The target is an EthD family reductase from unclassified Halobacteriales, possibly a single domain of the protein.

Target sequence: MIKAVFHLDRKEGTDQSEFERYWQEDHAPIASEGVPGLLKYTISFPADVESAPFDGMAQLYFEDEAAAEEGLASEAMEEAVADVPNFADPDSVVDVVVEEHVQVDRT

Starting minibinder: SILRYFRPLMKLMDDAKNDPDPAVLEAVPEAIKAFFADVRRELAELRERGENNPANRNRVYARAFERVQQRLASQ

Co-folded model of the target and the binder:
């Protein structure tokens, strides 16, 4: 399983609750509805924002590297990238493509 | 990885929103659109030739971003 992983901070002047609302309601649908090959999309917020190194995190799941390559170059991803400055600080963005190795799954 | 270019593109978009020149605000979305369109086209060409490997993909991304910079420099 290949994942695109992002963490980032809310843009200046935005409180945490509005940041979380915009991401889930206005931003996330761009990718969740339009990115080809996207198997799972999770958004995570710190349990304690004041002590956390970031304000939010996204994980986009793909079957393999080829699927991730196609999905991340898609028109939907293009739209999603352009939307990020509406709710997050671009200078805070940290991103990486990772290979996931599951150690246990009791879901 | 194409992700290397996401932060620079987001920053261009954010900077454009703060620019008083409306031509800048219009030009940056078009440049981002061209970046992704160039990448999609050139990756498809790599696949057609059987040359879709990491080194060639990285060249596609870098060239697409260079064209973004050139387009915006002519503004």
């Amino acid at each position: 399983m290949i994942k695109a992983v992002f963490h980032l901070d809310r843009k200046e002047g935005t409180d945490q609750s509005e940041f979380e609302r915009y991401w889930q309601e206005d931003h996330a649908p761009i990718a969740s509805e339009g990115v080809p090959g996207l198997l799972k999309y999770t958004i995570s917020f710190p349990a304690d924002v004041e002590s956390a190194p970031f304000d939010g995190m996204a994980q986009l799941y793909f079957e393999d590297e080829a699927a991730a390559e196609e999905g991340l170059a898609s028109e939907a991803m293009e739209e999603a990238v352009a939307d990020v400055p509406n709710f997050a600080d671009p200078d805070s963005v940290v991103d990486v493509v990772v290979e996931e190795h599951v150690q246990v799954d009791r879901t | 990885s194409i992700l290397r270019y996401f932060r620079p593109l987001m920053k261009l978009m954010d900077d454009a929103k703060n620019d008083p020149d409306p031509a800048v605000l219009e030009a940056v979305p078009e440049a981002i659109k061209a970046f992704f369109a160039d990448v999609r086209r050139e990756l498809a060409e790599l696949r057609e030739r059987g040359e879709n490997n990491p080194a060639n993909r990285n060249r596609v991304y870098a060239r697409a971003f260079e064209r973004v910079q050139q387009r915006l420099a002519s503004q």

Every structure and binding outcome here is a computed prediction, with no experiment behind it.

## Mutant 1: I2L+D14Y+V39F

Our model suggests that I2L+D14Y+V39F hinders recognition of the target. In the binder's first helix, Leu2 still rests on target Leu72 and Ala73, and Tyr14 on target Pro85 and Pro90. Phe39, in the second helix, presses closer to target Ala73. However, binder Met10, Lys33 and Phe36 each lose some packing, so the added bulk may unsettle the fit. The starting sequence remains the working design.

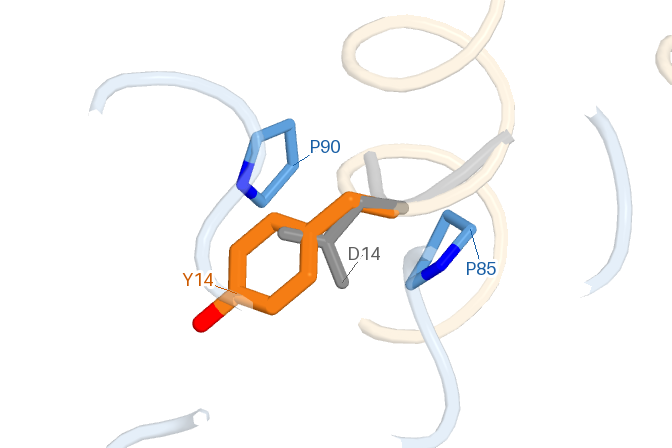
D14Y beside target Pro85 and Pro90, with the old side chain gray, the new one orange and target residues blue. Throughout, dashed lines are the polar contacts of just the one model drawn; a bond that most other predictions lack is treated as absent in the text.

## Mutant 2: F6I+F36H

Introduced into the working design, F6I+F36H produces a large predicted loss in binding, with no reliable complex. Binder Phe6 normally sits against the target's own Phe6, Leu72, Met77 and Val81, while binder Phe36 covers target Ala73, Glu78 and Val81. A smaller isoleucine and a polar histidine probably serve this mostly greasy surface poorly.

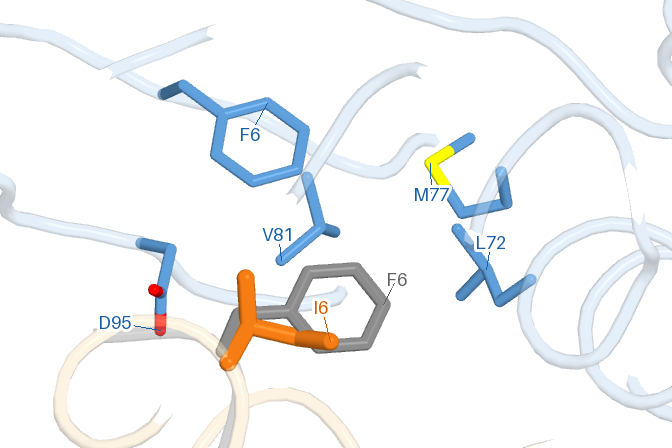
F6I laid onto the earlier pose, near target Phe6, Leu72, Met77 and Val81.

## Mutant 3: F6L+R7M+R57Y

Basically, F6L+R7M+R57Y pushes predicted binding downward. Binder Leu6 reaches only Val81 of the target patch that the ring covered. Met7 cannot make the arginine's hydrogen bond to the backbone of target Asp91, and Tyr57, in the third helix, gives up salt bridges to target Glu65 and Glu69. New contacts elsewhere, including a salt bridge from binder Arg47 to target Glu70, apparently fail to compensate.

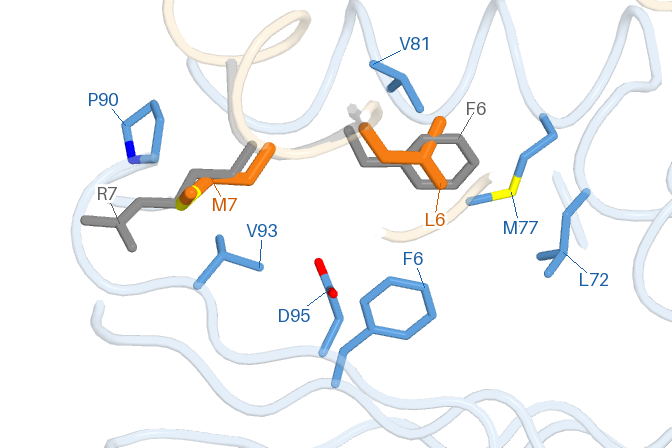
F6L and R7M, with target residues including Phe6, Val81, Pro90 and Asp95.

## Mutant 4: K17R+K33R

With K17R+K33R, modelled binding improves. Binder Arg17 keeps the lysine's hydrogen bond to target Asn86 and adds one to the backbone of target Ala82, as arginine's broad, donor-rich tip allows. Binder Arg33 lies against target Glu78, just as the lysine did. The added bond is a plausible explanation, though neither edit is tested alone. This becomes the working design.

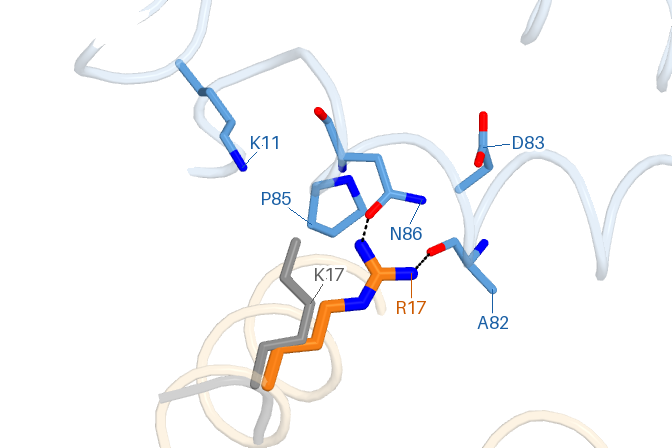
K17R with target residues including Ala82, Pro85 and Asn86.

## Mutant 5: K11H+N52Y

Our model suggests that K11H+N52Y leaves recognition about the same. Binder His11 trades a salt bridge to target Asp91 for a hydrogen bond and also touches target Pro90. In a binder loop, Tyr52 moves the asparagine's hydrogen bond from target Glu69 to Glu70 and leans on target Ala66. These look like even exchanges, and neither is kept.

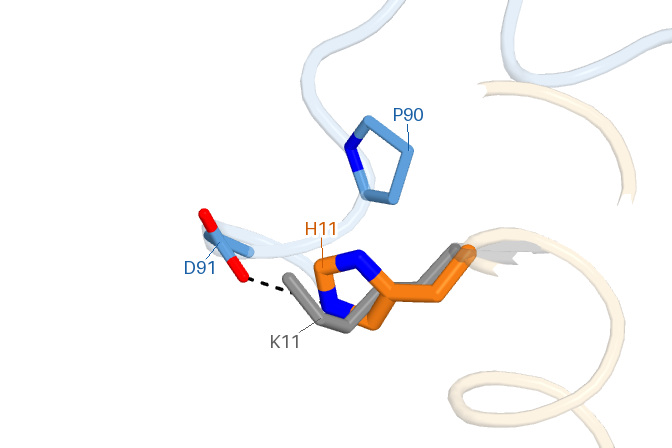
K11H beside target Pro90 and Asp91.

## Mutant 6: M10I+R17S

In the working design, M10I+R17S causes a steep drop in predicted binding. Binder Met10 reached target Val81, Val84 and Pro90, and binder Arg17 bonded to target Ala82 and Asn86. Neither replacement holds a steady contact, and binder Lys11, Asp14 and Phe36 also lose packing. The shorter side chains probably cannot span the gap.

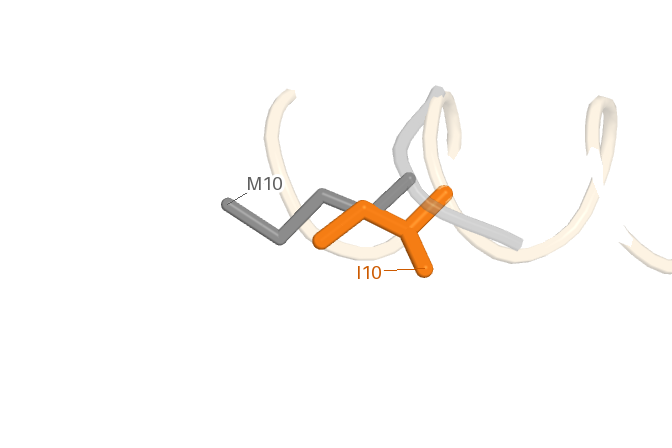
M10I with the old binder laid onto the new pose, and no target residue near enough to draw.

## Mutant 7: F36K+R40A

F36K+R40A pushes predicted binding far downward, leaving no trustworthy pose. Arg40, in the binder's second helix, lay along target Ala73 to Glu75, bonding to the backbone of Ala73 and pairing with Glu78. Alanine has neither that reach nor that charge, while binder Lys36 puts a charge where a ring covered target Val81.

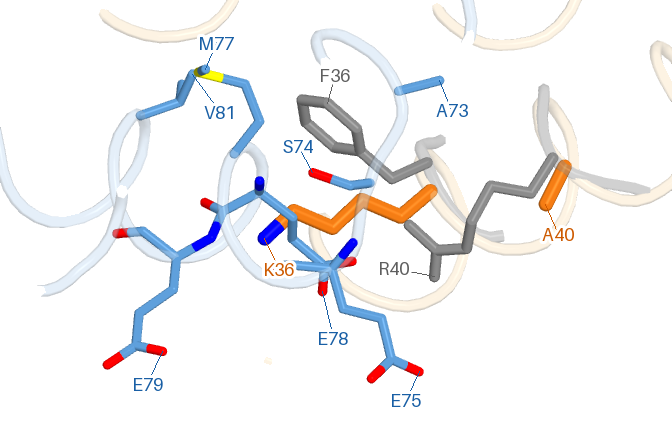
F36K and R40A laid onto the earlier pose, near target Ala73, Glu75, Glu78 and Val81.

## Mutant 8: L3F+K11R+D14E

For L3F+K11R+D14E, computed binding worsens sharply. Binder Phe3 keeps the leucine's contacts with target Phe6, Leu72 and Asp95 to Val97, and adds target Ala4 and Val5. Yet binder Phe6 loses target Phe6, perhaps crowded by the new ring. Binder Arg11 keeps the salt bridge to target Asp91 without the packing, and binder Glu14 loses target Pro85. Touching more residues at one position need not mean a better fit.

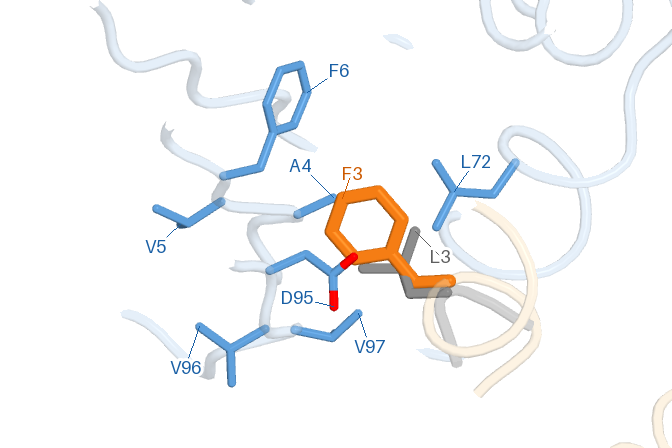
L3F among target Ala4, Val5, Phe6, Leu72 and Asp95 to Val97.

## Mutant 9: L9R+R17H+Y61G

Our model suggests that L9R+R17H+Y61G severely hinders recognition, and the binder finds no dependable position. Histidine is probably too short to reproduce binder Arg17's bonds to target Ala82 and Asn86. Binder Leu9 and Tyr61 only grazed target Val81 and Glu69, respectively, but a new charge and a helix-loosening glycine could disturb the binder's own fold.

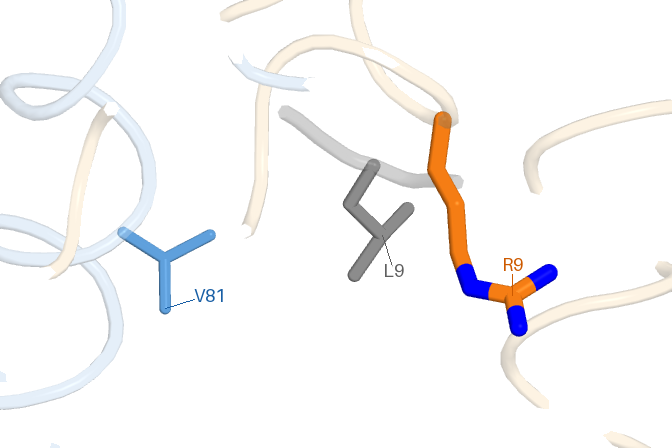
L9R laid onto the earlier pose, beside target Val81.

## Mutant 10: L9G+M13R+R17K

Adding L9G+M13R+R17K produces a heavy loss in predicted binding, with no convincing complex. Binder Lys17 already worked in the starting design, so suspicion falls more on its companions. Gly9 may weaken the binder's first helix, and Arg13 brings a charge to where methionine rested on the nonpolar target Ala82.

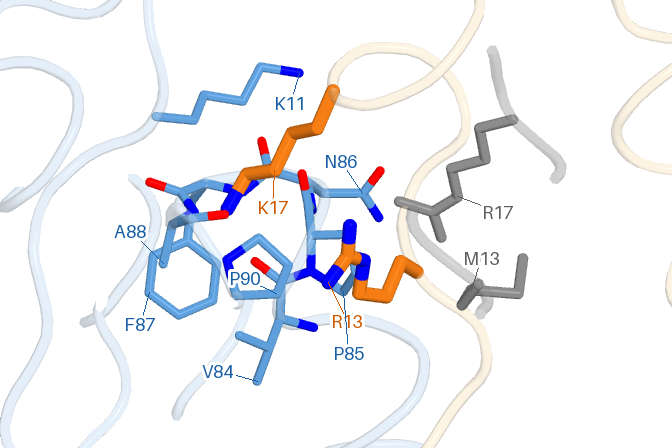
R17K and M13R laid onto the earlier pose, near target Val84, Pro85, Asn86 and Pro90.

## Mutant 11: L3I+F36L+L43M

Basically, L3I+F36L+L43M sends modelled binding tumbling, and the pose becomes uncertain. Every edit stays hydrophobic, which suggests that shape matters too. Isoleucine branches closer to the backbone than binder Leu3, which fits against the target's strands. Binder Leu36 lacks the ring's broad face, and Met43 replaces a leucine resting on target Glu69.

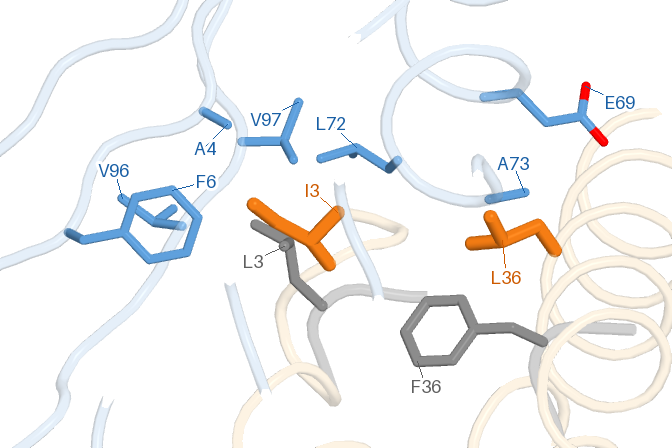
L3I and F36L, with target residues including Phe6, Leu72, Ala73 and Val97.

## Mutant 12: I2F+K11R+L43F

With I2F+K11R+L43F, predicted binding is much worse. Binder Phe2 keeps target Leu72 and makes a backbone hydrogen bond to target Glu69, but loses Ala73. Binder Arg11 again retains only the salt bridge to target Asp91. Binder Phe43 extends to target Glu70, while Met10 lets go of target Pro90. These modest shifts do not explain so large a drop.

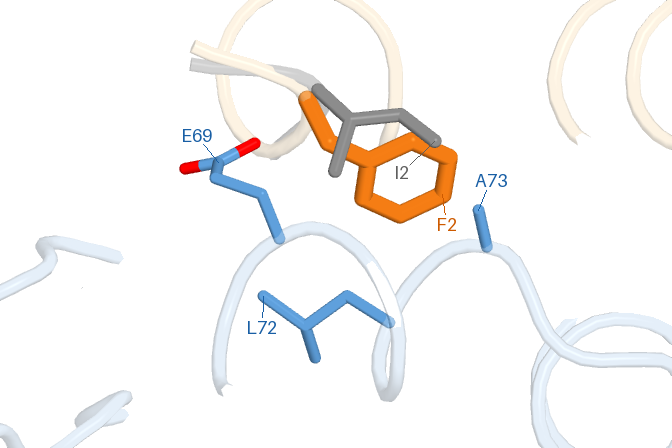
I2F beside target Glu69, Leu72 and Ala73.

## Mutant 13: M13I+D14H+E26R

Our model suggests that M13I+D14H+E26R enhances recognition. Binder Ile13 touches target Pro85 as well as Ala82, where methionine had only Ala82. Binder His14 keeps target Pro85 and Pro90 while removing a negative charge near target Asp91. Arg26, in the second helix, has no steady target contact, but may help by making the binder more positive toward an acidic partner. All three edits join the working design.

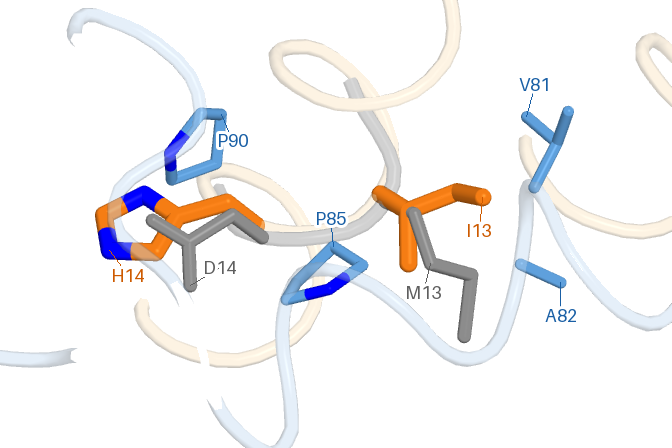
D14H and M13I with target Val81, Ala82, Pro85 and Pro90.

## Mutant 14: I2F+L9F

Introduced into the new working design, I2F+L9F produces a large predicted loss in binding. Binder Phe2 stays on target Leu72 and Ala73, but target Glu69 loses its hydrogen bonds to the binder's position 2 backbone and Ser1. Binder Leu3 and Phe6 shed contacts too. Further along, binder His14 gains a bond to target Asp91, but binder Asp15 comes close to that like charge. Since binder Phe9, like the leucine, only brushes target Val81, the ring at position 2 may be what shifts the helix.

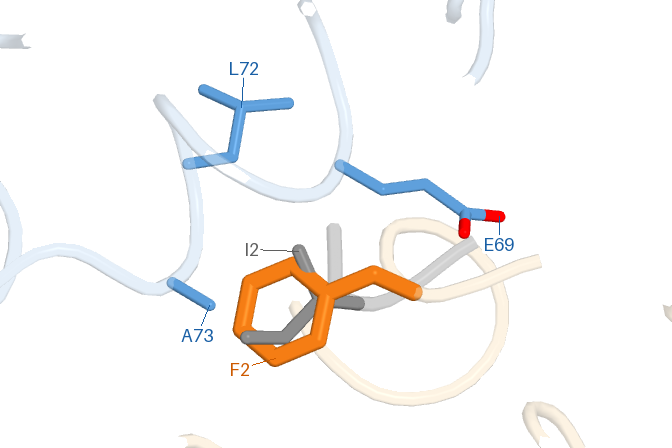
I2F with target Glu69, Leu72 and Ala73.

## Mutant 15: L3M+F6Y+M10K

L3M+F6Y+M10K drives predicted binding far downward, and no credible pose emerges. All three sit on the binder's central hydrophobic stripe. Met3 changes the shape offered to the target's strands, Tyr6 brings a hydroxyl toward target Leu72 and Met77, and Lys10 brings a charge toward target Val81 and Val84. Burying those polar groups would probably be costly.

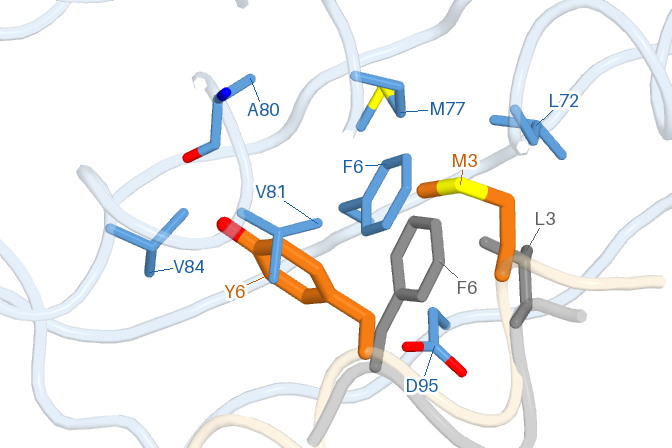
L3M and F6Y laid onto the earlier pose, near target Phe6, Leu72, Met77 and Val81.

## Mutant 16: I2V+L9F+L43I

For I2V+L9F+L43I, computed binding holds. Binder Val2 loses target Ala73 but keeps Leu72 and the backbone bond to Glu69. Binder Phe9 still only skims target Val81, and Ile43 gives up contacts that were already faint. Small gains and losses elsewhere seem to cancel. Phe9 is tolerated here, which strengthens the case against Phe2 in mutant 14. The working design is unchanged.

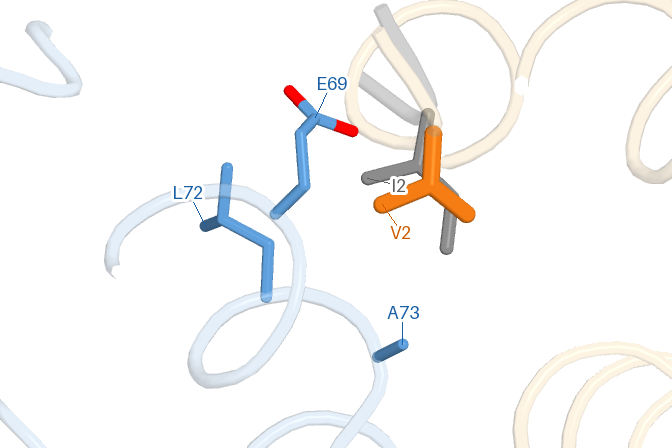
I2V beside target Glu69, Leu72 and Ala73.

## Mutant 17: F36V+R57L

Our model suggests that F36V+R57L greatly hinders recognition, leaving the binder's placement in doubt. Valine is probably too small to stretch from target Ala73 to Val81 as binder Phe36 does, and binder Leu57 cannot keep the salt bridge to target Glu65.

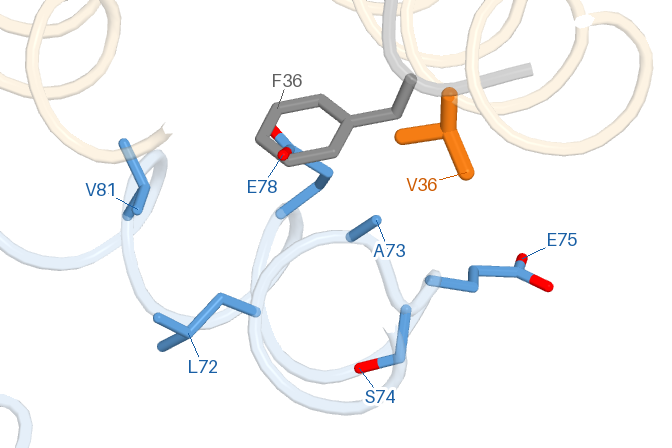
F36V with target residues including Ala73, Glu78 and Val81.

## Mutant 18: H14W+F36H+R47G

In the working design, H14W+F36H+R47G brings a major loss in predicted binding, without a well-defined complex. Binder Trp14 may be too bulky beside target Pro85 and Pro90, and binder Gly47 removes a salt bridge to target Glu70. Binder Phe36 is also replaced, a feature of several earlier collapses.

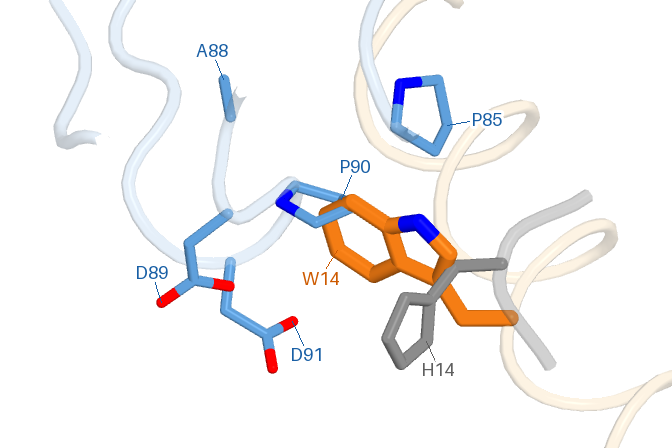
H14W laid onto the earlier pose, near target Pro85, Pro90 and Asp91.

## Mutant 19: P54A+N58D+Y61A

Basically, P54A+N58D+Y61A pushes predicted binding upward. All three lie in the binder's third helix. Ala54 grazes target Glu65 as the proline did, and position 58 still has no steady target contact. Ala61 gives up the tyrosine's hydrogen bond and packing with target Glu69, which binder Ile2 and Leu43 now press against. The contacts do not clearly explain the gain, though removing the ring may let the helices settle closer. These edits are kept.

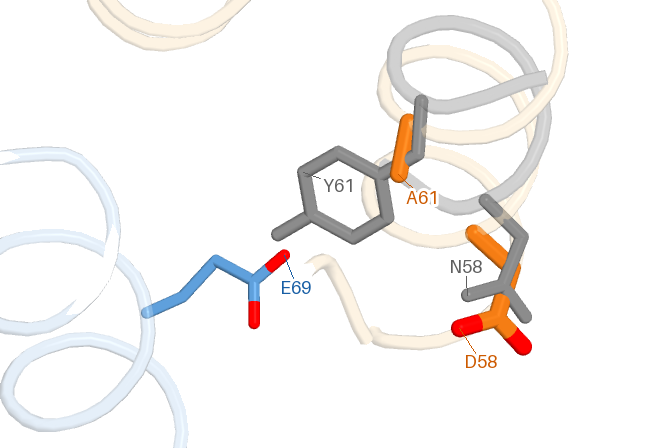
Y61A and N58D with target Glu69.

## What this target wants

Mutant 19 is the best design overall, predicted to bind far better than the start. It carries M13I+D14H+K17R+E26R+K33R+P54A+N58D+Y61A.

Final sequence: SILRYFRPLMKLIHDARNDPDPAVLRAVPEAIRAFFADVRRELAELRERGENNAANRDRVAARAFERVQQRLASQ

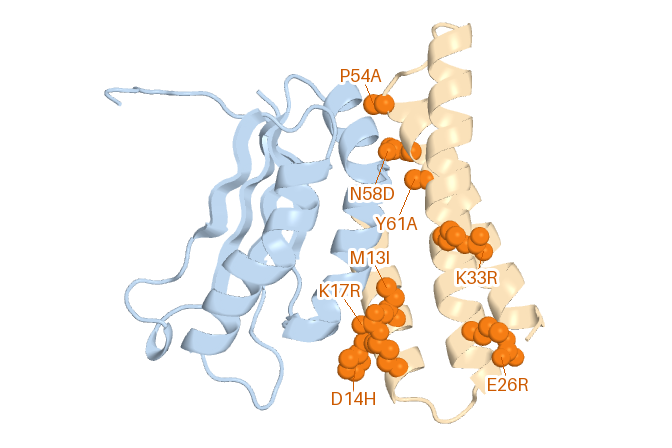
The final complex, with the target pale blue, the binder pale orange and side chains that differ from the start as orange spheres.

The predictions favor a closely fitted hydrophobic center. Binder Leu3 meets the target's strands, binder Phe6 covers target Phe6, Leu72, Met77 and Val81, and binder Met10 reaches target Val81 and Val84. Binder Phe36 spans target Ala73, Glu78 and Val81. Every mutant altering one of these four fares worse, although always alongside other edits.

Around that center, the predictions favor long, positive side chains on the binder: Arg7 and Lys11 for target Asp91, Arg17 for Ala82 and Asn86, Arg40 for Ala73 and Glu78, and Arg57 for Glu65. Binder position 2 suits isoleucine or valine, while Ile13 and His14 suit the surface around target Pro85.

They disfavor polar groups or changed shapes in the center, a ring at binder position 2, shortened arginines at 17 and 40, and probably glycine within the helices. The predicted gains all come from edits at the rim of the interface or beyond it, with the center left intact.